# A minibinder for deoxyuridine 5'-triphosphate nucleotidohydrolase

The surface that this binder covered on deoxyuridine 5'-triphosphate nucleotidohydrolase consisted of a short helix and the strands and loops around it. It mixed small residues with aromatic rings and charged side chains.

Target sequence: IPVLKFAKLSEHATTPTRGSAKAAGYDLYSAYDYSISPMDKAIVKTDIQIAVPHGCYGRVAPRSGLAAKHFIDVGAGVVDEDYRGNVGVVLFNFGKETFEVKKGDRVAQLVCERICYPDLVQQEVNSKLSLLGRSN

The starting design, an 84-residue helical minibinder: SRELERLRREVDRMPEEGEGDSPEVARLILRIVRLALPFPPLLEEIQRRFTEAADAPDTYRAYRKVMKESVEELAEAEAEAAAQ

In silico complex, binder last:
Amino acid sequence: IPVLKFAKLSEHATTPTRGSAKAAGYDLYSAYDYSISPMDKAIVKTDIQIAVPHGCYGRVAPRSGLAAKHFIDVGAGVVDEDYRGNVGVVLFNFGKETFEVKKGDRVAQLVCERICYPDLVQQEVNSKLSLLGRSN
Amino acid sequence: SRELERLRREVDRMPEEGEGDSPEVARLILRIVRLALPFPPLLEEIQRRFTEAADAPDTYRAYRKVMKESVEELAEAEAEAAAQ
Repeated sequence: IPVLKFAKLSEHATTPTRGSAKAAGYDLYSAYDYSISPMDKAIVKTDIQIAVPHGCYGRVAPRSGLAAKHFIDVGAGVVDEDYRGNVGVVLFNFGKETFEVKKGDRVAQLVCERICYPDLVQQEVNSKLSLLGRSN
Repeated sequence: SRELERLRREVDRMPEEGEGDSPEVARLILRIVRLALPFPPLLEEIQRRFTEAADAPDTYRAYRKVMKESVEELAEAEAEAAAQ
């Protein structure tokens, strides 16, 4: 049974929560206050360290309520399996009003997704003409 | 645009029922808003519709309806802009 391990990096962190038993991910909370002007961004610290289950990465995804009501998007949202730093949430404000983030607000969700780790193999260039039956 | 055409196809394929609070719904909302940025009056209306949809009894169905309307209006706006 996969386990998402976490640790708080400061007293400002809030334990990730799942909004329902079937929720796609765990809510991530802001550790500090931020003010995000229209068309601007902020990197919101969670002060959470995580260890996603083996064979997974963490996807930091937007919350639909924030998207629909305040037009807050999440950027650059991959947490590698071996990442042990402070999980940061990049928020973009596409709304018309300044968006205030308060310490303890839910700002994103973390979805653990299974992934493969292929070996990289260089090969010769594939041509669309060879796909039309000229190869071999 | 090519991004708008891809988005229209994604919206057209949306199931009639679903979860309004899913990450995928959030992604679609934000893609539409981003494509509307060059068209301020349309952007304002689209944002108003999504804000209203977020308070509907069935948010997924409401979001889906706004998405379908918005991608068509965006297509019209892009075509009008290209003719100038």

All structures and outcomes described here came from computation, and none was measured.

At the start, the binder's second helix lay across the site, with its Pro23 against target Ala24, Ala61 and Gln109, and its Leu30 and Val33 against target Phe71. Binder Glu24 formed a salt bridge with target Arg59. The preceding binder loop met target Ser64, the third helix reached target Lys69, Phe71, Phe94 and Lys96, and the fourth touched target Ala68. Each round made one or more swaps in the current lead, the best binder up to that point.

Round 1. The Asp21→Glu mutant was classed as affinity-enhancing in the prediction and became the current lead. In the binder loop, Asp21 had only grazed target Ser64 and Gln109. Glutamate settled against target Arg63 and Ser64 and hydrogen-bonded to the backbone of Ser64 and Gly65. Its extra methylene probably brought the carboxylate within reach of the start of the target helix, the kind of place where free backbone NH groups welcome a negative charge.

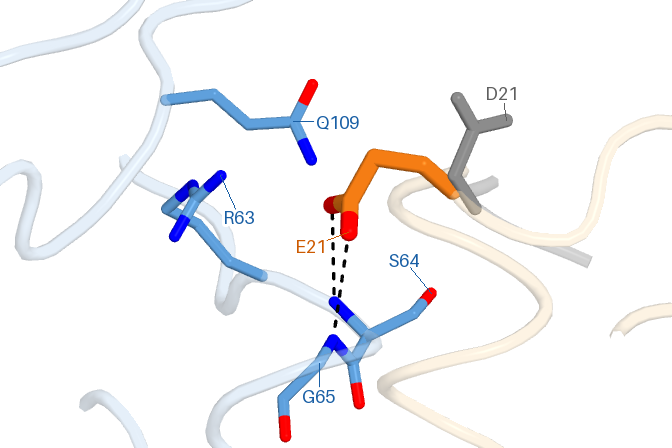
Asp21→Glu is shown with the old side chain in gray, the new one in orange, and target Arg63, Ser64, Gly65 and Gln109 in blue. Only one of the repeated predictions is pictured each time, with dashes for its possible hydrogen bonds; the text follows the consensus of the predictions, so the two can differ.

Round 2. Consider Ala26→Thr, which was predicted to worsen binding greatly and was dropped. Ala26, in the binder's second helix, had nestled against target Pro62, Arg63 and Ser64. Threonine lost Arg63, and binder Glu21 lost both its contact with that residue and its hydrogen bonds to the target backbone. The branched side chain seemed to crowd a tight spot and displace the loop, and a new contact between binder Phe50 and target Phe71 did not compensate.

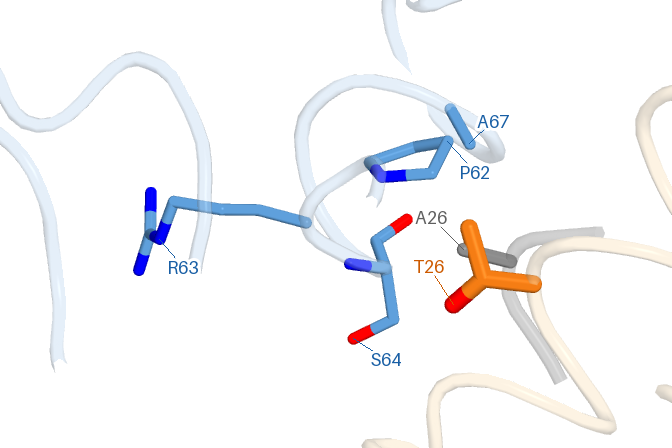
Ala26→Thr is shown beside target Pro62, Arg63, Ser64 and Ala67.

Round 3. The Glu21→Gln swap compromised predicted affinity, so glutamate stayed. Glutamine hydrogen-bonded to target Ser64 but lacked glutamate's hold on the backbone of Ser64 and Gly65. Binder Ser22 and Ala26 also lost their backbone hydrogen bonds to target Ser64. Since the two side chains are similar in length, this position appeared to need charge as well as reach.

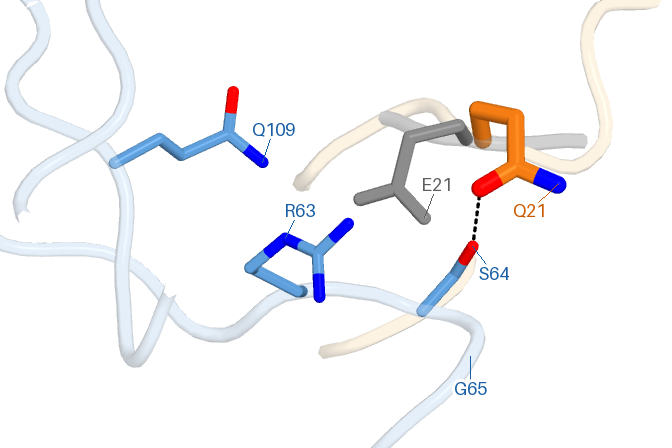
Glu21→Gln is shown with target Arg63, Ser64, Gly65 and Gln109.

Round 4. For Gln47→Arg, the computed classification was affinity-enhancing, and the swap joined Glu21 in the current lead. From the binder's third helix, glutamine had rested on target Phe71 and hydrogen-bonded to the backbone of Phe94. Arginine kept these interactions and extended to target Gly95 and Lys96, while binder Leu37 gained contact with target Met39. The longer side chain probably helped by covering more of the target loop while still donating a hydrogen bond.

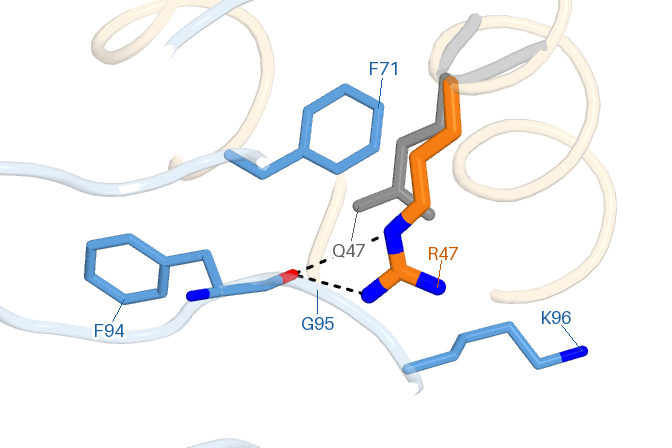
Gln47→Arg is shown near target Phe71, Phe94, Gly95 and Lys96.

Round 5. Consider Leu30→Ile, which left modelled binding about the same and was not adopted. Leu30, in the binder's second helix, had sat among target Pro62, Ala67, Phe71, Ile72 and Asp73. Isoleucine retained all but Pro62, suggesting that this largely nonpolar patch could accept a differently branched hydrocarbon of the same size.

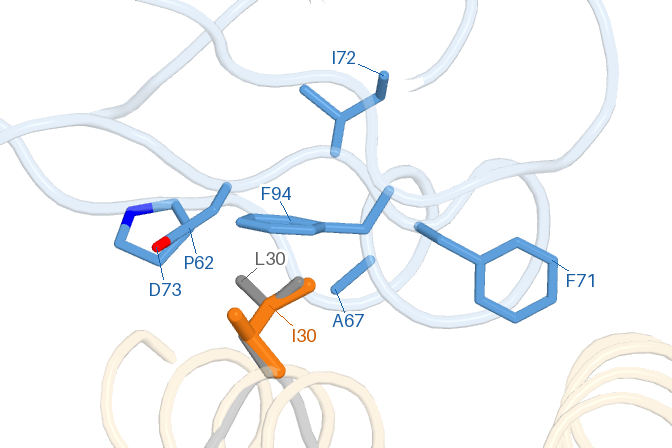
Leu30→Ile is shown among target Pro62, Ala67, Phe71, Ile72, Asp73 and Phe94.

Round 6. The Leu30→Lys swap severely compromised predicted affinity, and leucine remained. No reliable bound arrangement emerged, so lysine's contacts could not be described. A likely cause was the cost of burying a charge in the greasy patch that leucine had filled, even with target Asp73 nearby.

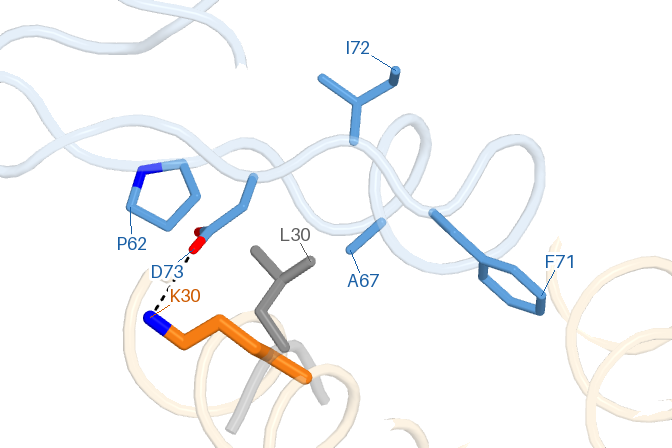
Leu30→Lys is shown with target Pro62, Ala67, Phe71, Ile72 and Asp73.

Round 7. The Arg47→Ile mutant was predicted to be strongly affinity-reducing and was discarded. This binder could not be placed on the target with confidence either, leaving only chemistry to argue from. Glutamine and arginine had both hydrogen-bonded to the backbone of target Phe94, which isoleucine's shorter, nonpolar side chain cannot do.

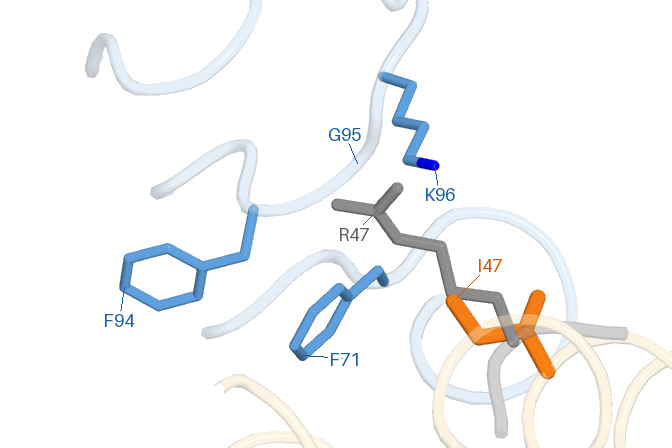
Arg47→Ile is shown with target Phe71, Phe94, Gly95 and Lys96.

Round 8. Consider Ile29→Val, which weakened computed binding and was not kept. On the binder's second helix, isoleucine had spanned target Ala67 and Ala68, whereas valine reached only Ala67. Alanines project very little, so the binder probably had to supply the length needed to close the gap.

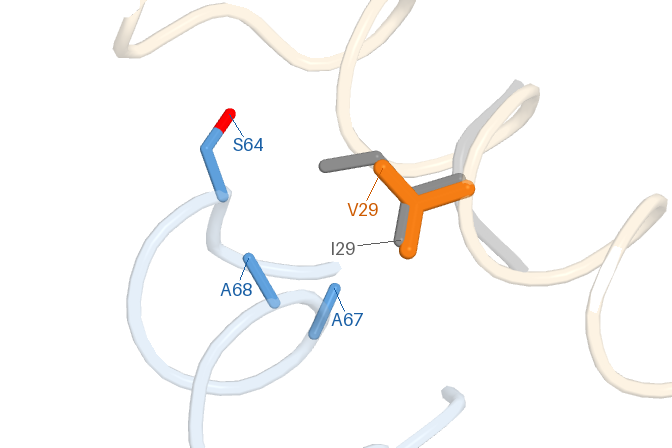
Ile29→Val is shown beside target Ser64, Ala67 and Ala68.

Round 9. The Pro23→Ala + Arg47→Gln pair sharply lowered predicted affinity, and the current lead stood. Unlike proline, binder Ala23 missed target Ala24 and Ala61, touching only Gln109. Binder Gln47 gave up target Gly95 and Lys96, and binder Glu21 lost its hold on target Arg63 and Ser64. Undoing the swap from round 4 presumably cost something, but the share owed to removing proline's rigid ring was not isolated.

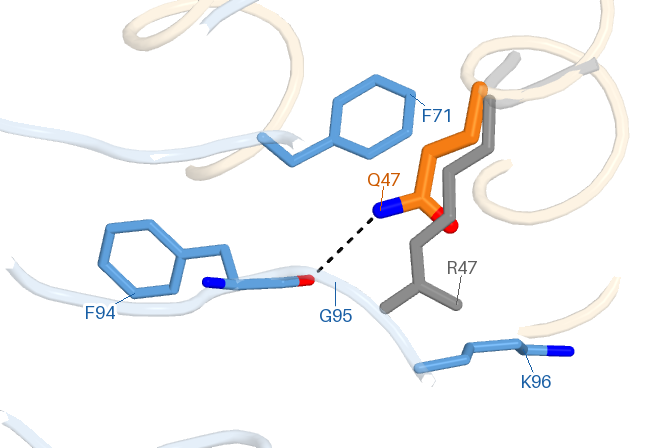
Arg47→Gln is shown near target Phe71, Phe94, Gly95 and Lys96.

Round 10. For Glu44→Tyr, the prediction was a large reduction in affinity, so the swap was dropped. Glu44, on the binder's third helix, had lain against target Lys96 and formed a salt bridge with it. Tyrosine hardly reached that lysine, and its neutral ring was apparently a poor substitute for an opposite charge.

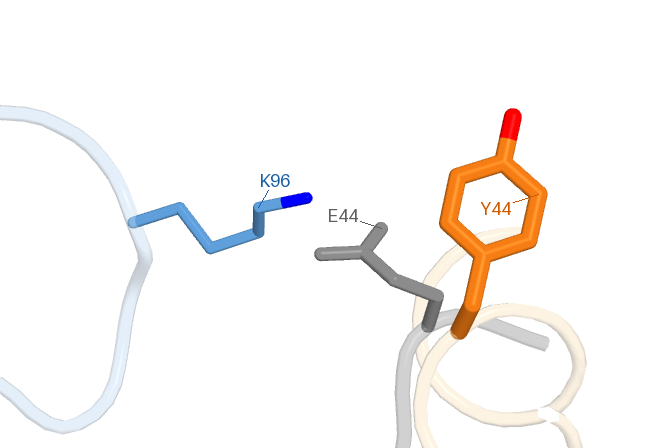
Glu44→Tyr is shown with target Lys96.

Round 11. Consider Ala26→Gly + Phe39→Asn, which worsened modelled binding and was set aside. Binder Gly26 kept the backbone hydrogen bond to target Ser64 but lost alanine's packing against Pro62, Arg63 and Ser64. Binder position 39, in a loop, had no lasting target contact before or after. Together with round 2, this suggested that a methyl group was the best fit at position 26, although an indirect effect of Asn39 could not be excluded.

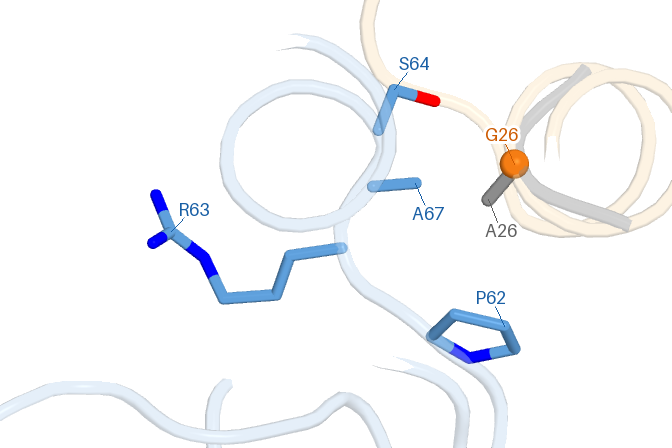
Ala26→Gly is shown beside target Pro62, Arg63, Ser64 and Ala67.

Round 12. The Gly20→His + Glu21→Asn pair compromised computed affinity, and neither swap was kept. Binder His20 preserved glycine's backbone hydrogen bond to target Ser64. Binder Asn21, however, merely brushed target Ser64 and Gln109, and binder Ser22 lost its bond to Ser64. Asparagine lacks both glutamate's length and its charge, which fitted the earlier rounds, though histidine may also have contributed.

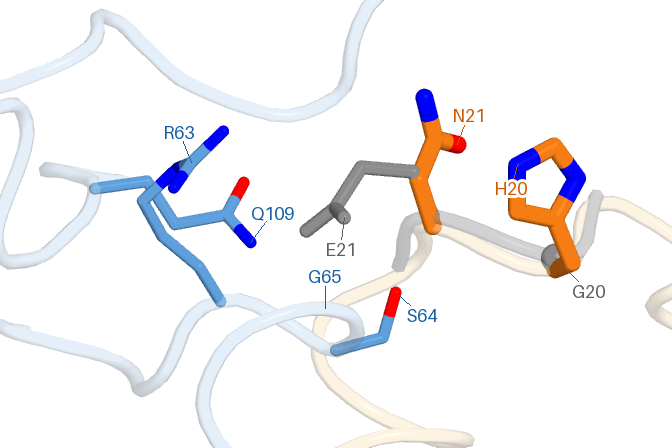
Gly20→His + Glu21→Asn is shown with target Arg63, Ser64, Gly65 and Gln109.

Round 13. The Arg34→Tyr mutant was computed to be affinity-reducing, and arginine stayed. From the binder's second helix, both side chains leaned on target Phe94, but tyrosine replaced the salt bridge to target Asp73 with a hydrogen bond. Binder Leu30 also lost target Phe71, and binder Leu37 lost target Met39 and Phe94. The missing charge pair and disturbed packing seemed to outweigh a new salt bridge between binder Glu21 and target Arg63.

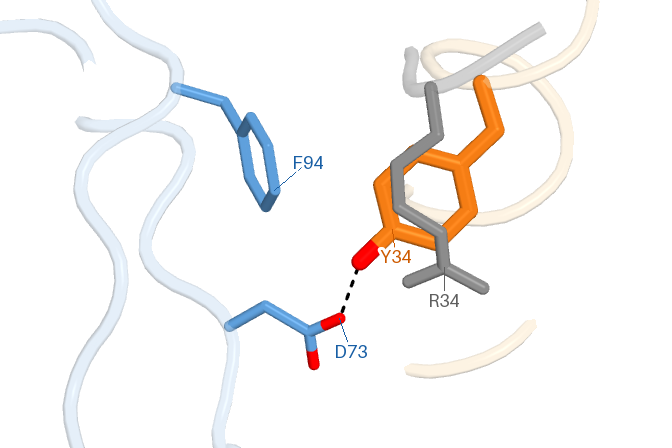
Arg34→Tyr is shown near target Asp73 and Phe94.

Round 14. Consider Ser22→Pro + Tyr63→Arg, which made predicted binding much worse and was discarded. Position 63, on the binder's fourth helix, still touched target Ala68, and binder Phe50 gained target Phe71. In the binder loop, Pro22 lost serine's backbone hydrogen bond to target Ser64, Gly20 and Glu21 lost their bonds to the same residue, and Glu21 left target Arg63. Proline has no backbone NH and restricts loop shape, making it a plausible cause, but neither swap was tried alone.

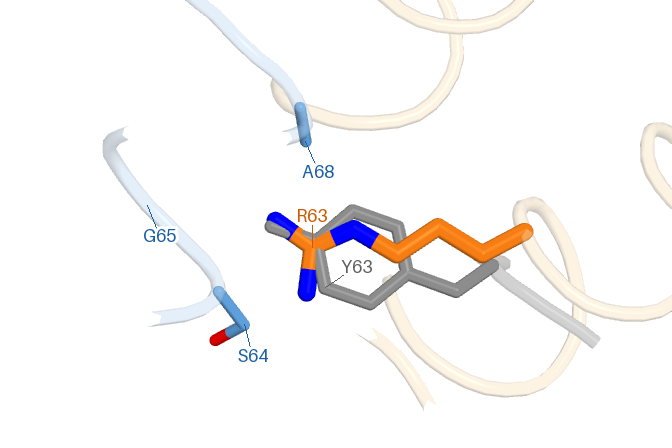
Tyr63→Arg is shown with target Ser64, Gly65 and Ala68.

Round 15. The Leu37→Phe + Thr51→Ile pair boosted predicted affinity, and both swaps entered the current lead. On the binder's second helix, Phe37 met target Met39 and Phe94 as leucine had, but with a broader, aromatic face. On the third, Thr51 had only skimmed target Ala68, Lys69 and Phe71, whereas isoleucine packed against Phe71. Better nonpolar coverage of the target's rings was a reasonable explanation, though the credit belonged to the pair.

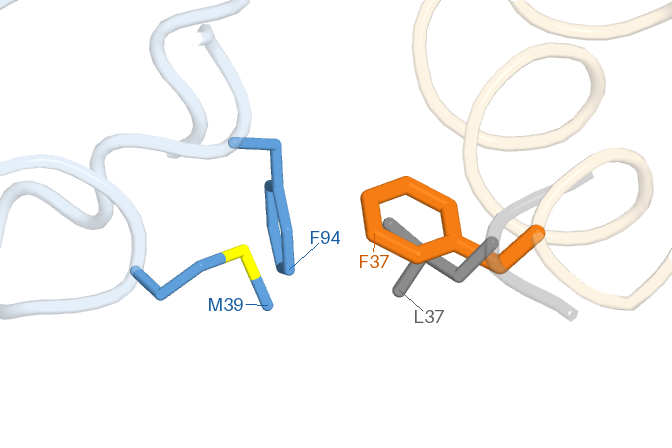
Leu37→Phe is shown beside target Met39 and Phe94.

Round 16. For Gly20→Tyr, the predicted classification was affinity-reducing, so glycine was retained. The backbone hydrogen bond to target Ser64 survived, but neighbouring binder Glu21 no longer lay against target Arg63 and Ser64. Glycine may have allowed a loop shape that was harder for tyrosine, and perhaps for the earlier histidine, to adopt.

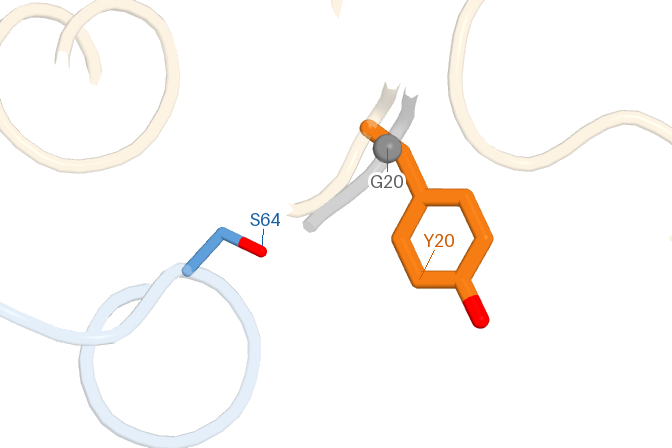
Gly20→Tyr is shown with target Ser64.

The best design overall carried Asp21→Glu + Leu37→Phe + Gln47→Arg + Thr51→Ile. It was predicted to bind far better than the starting design, and its interface was modelled with confidence.

Final sequence: SRELERLRREVDRMPEEGEGESPEVARLILRIVRLAFPFPPLLEEIRRRFIEAADAPDTYRAYRKVMKESVEELAEAEAEAAAQ

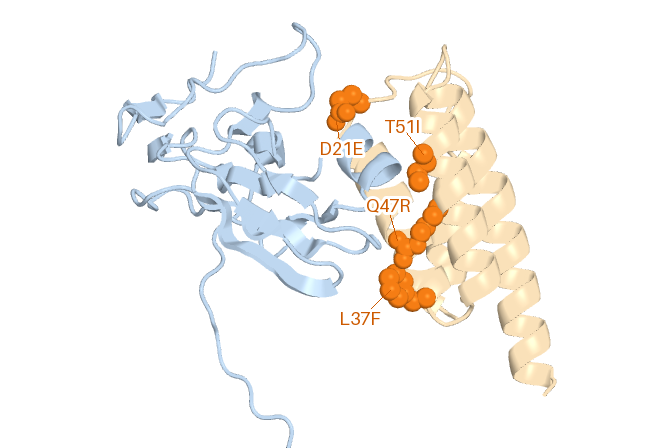
The whole final complex is shown with the target in pale blue, the binder in pale orange, and the side chains that differ from the start as orange spheres.

At target Ser64 and Gly65, the predictions favored a closely fitted binder loop with glutamate at position 21, offering both reach and negative charge. Around it they favored binder Gly20 and Ala26 and, less certainly because they were changed only in pairs, Ser22 and Pro23.

Across the target's nonpolar surface, they favored isoleucine at binder position 29, leucine or isoleucine at 30, and Phe37 together with Ile51. Long, charged binder side chains completed the interface: Arg34 paired with target Asp73, Glu44 paired with target Lys96, and Arg47 lay on target Phe71 while hydrogen-bonding to the backbone of Phe94.

The predictions argued against adding bulk at binder positions 20 or 26, shortening or neutralizing 21, trimming 29, putting lysine at 30, trading the salt bridges at 34 or 44 for tyrosine, and placing a short nonpolar side chain at 47.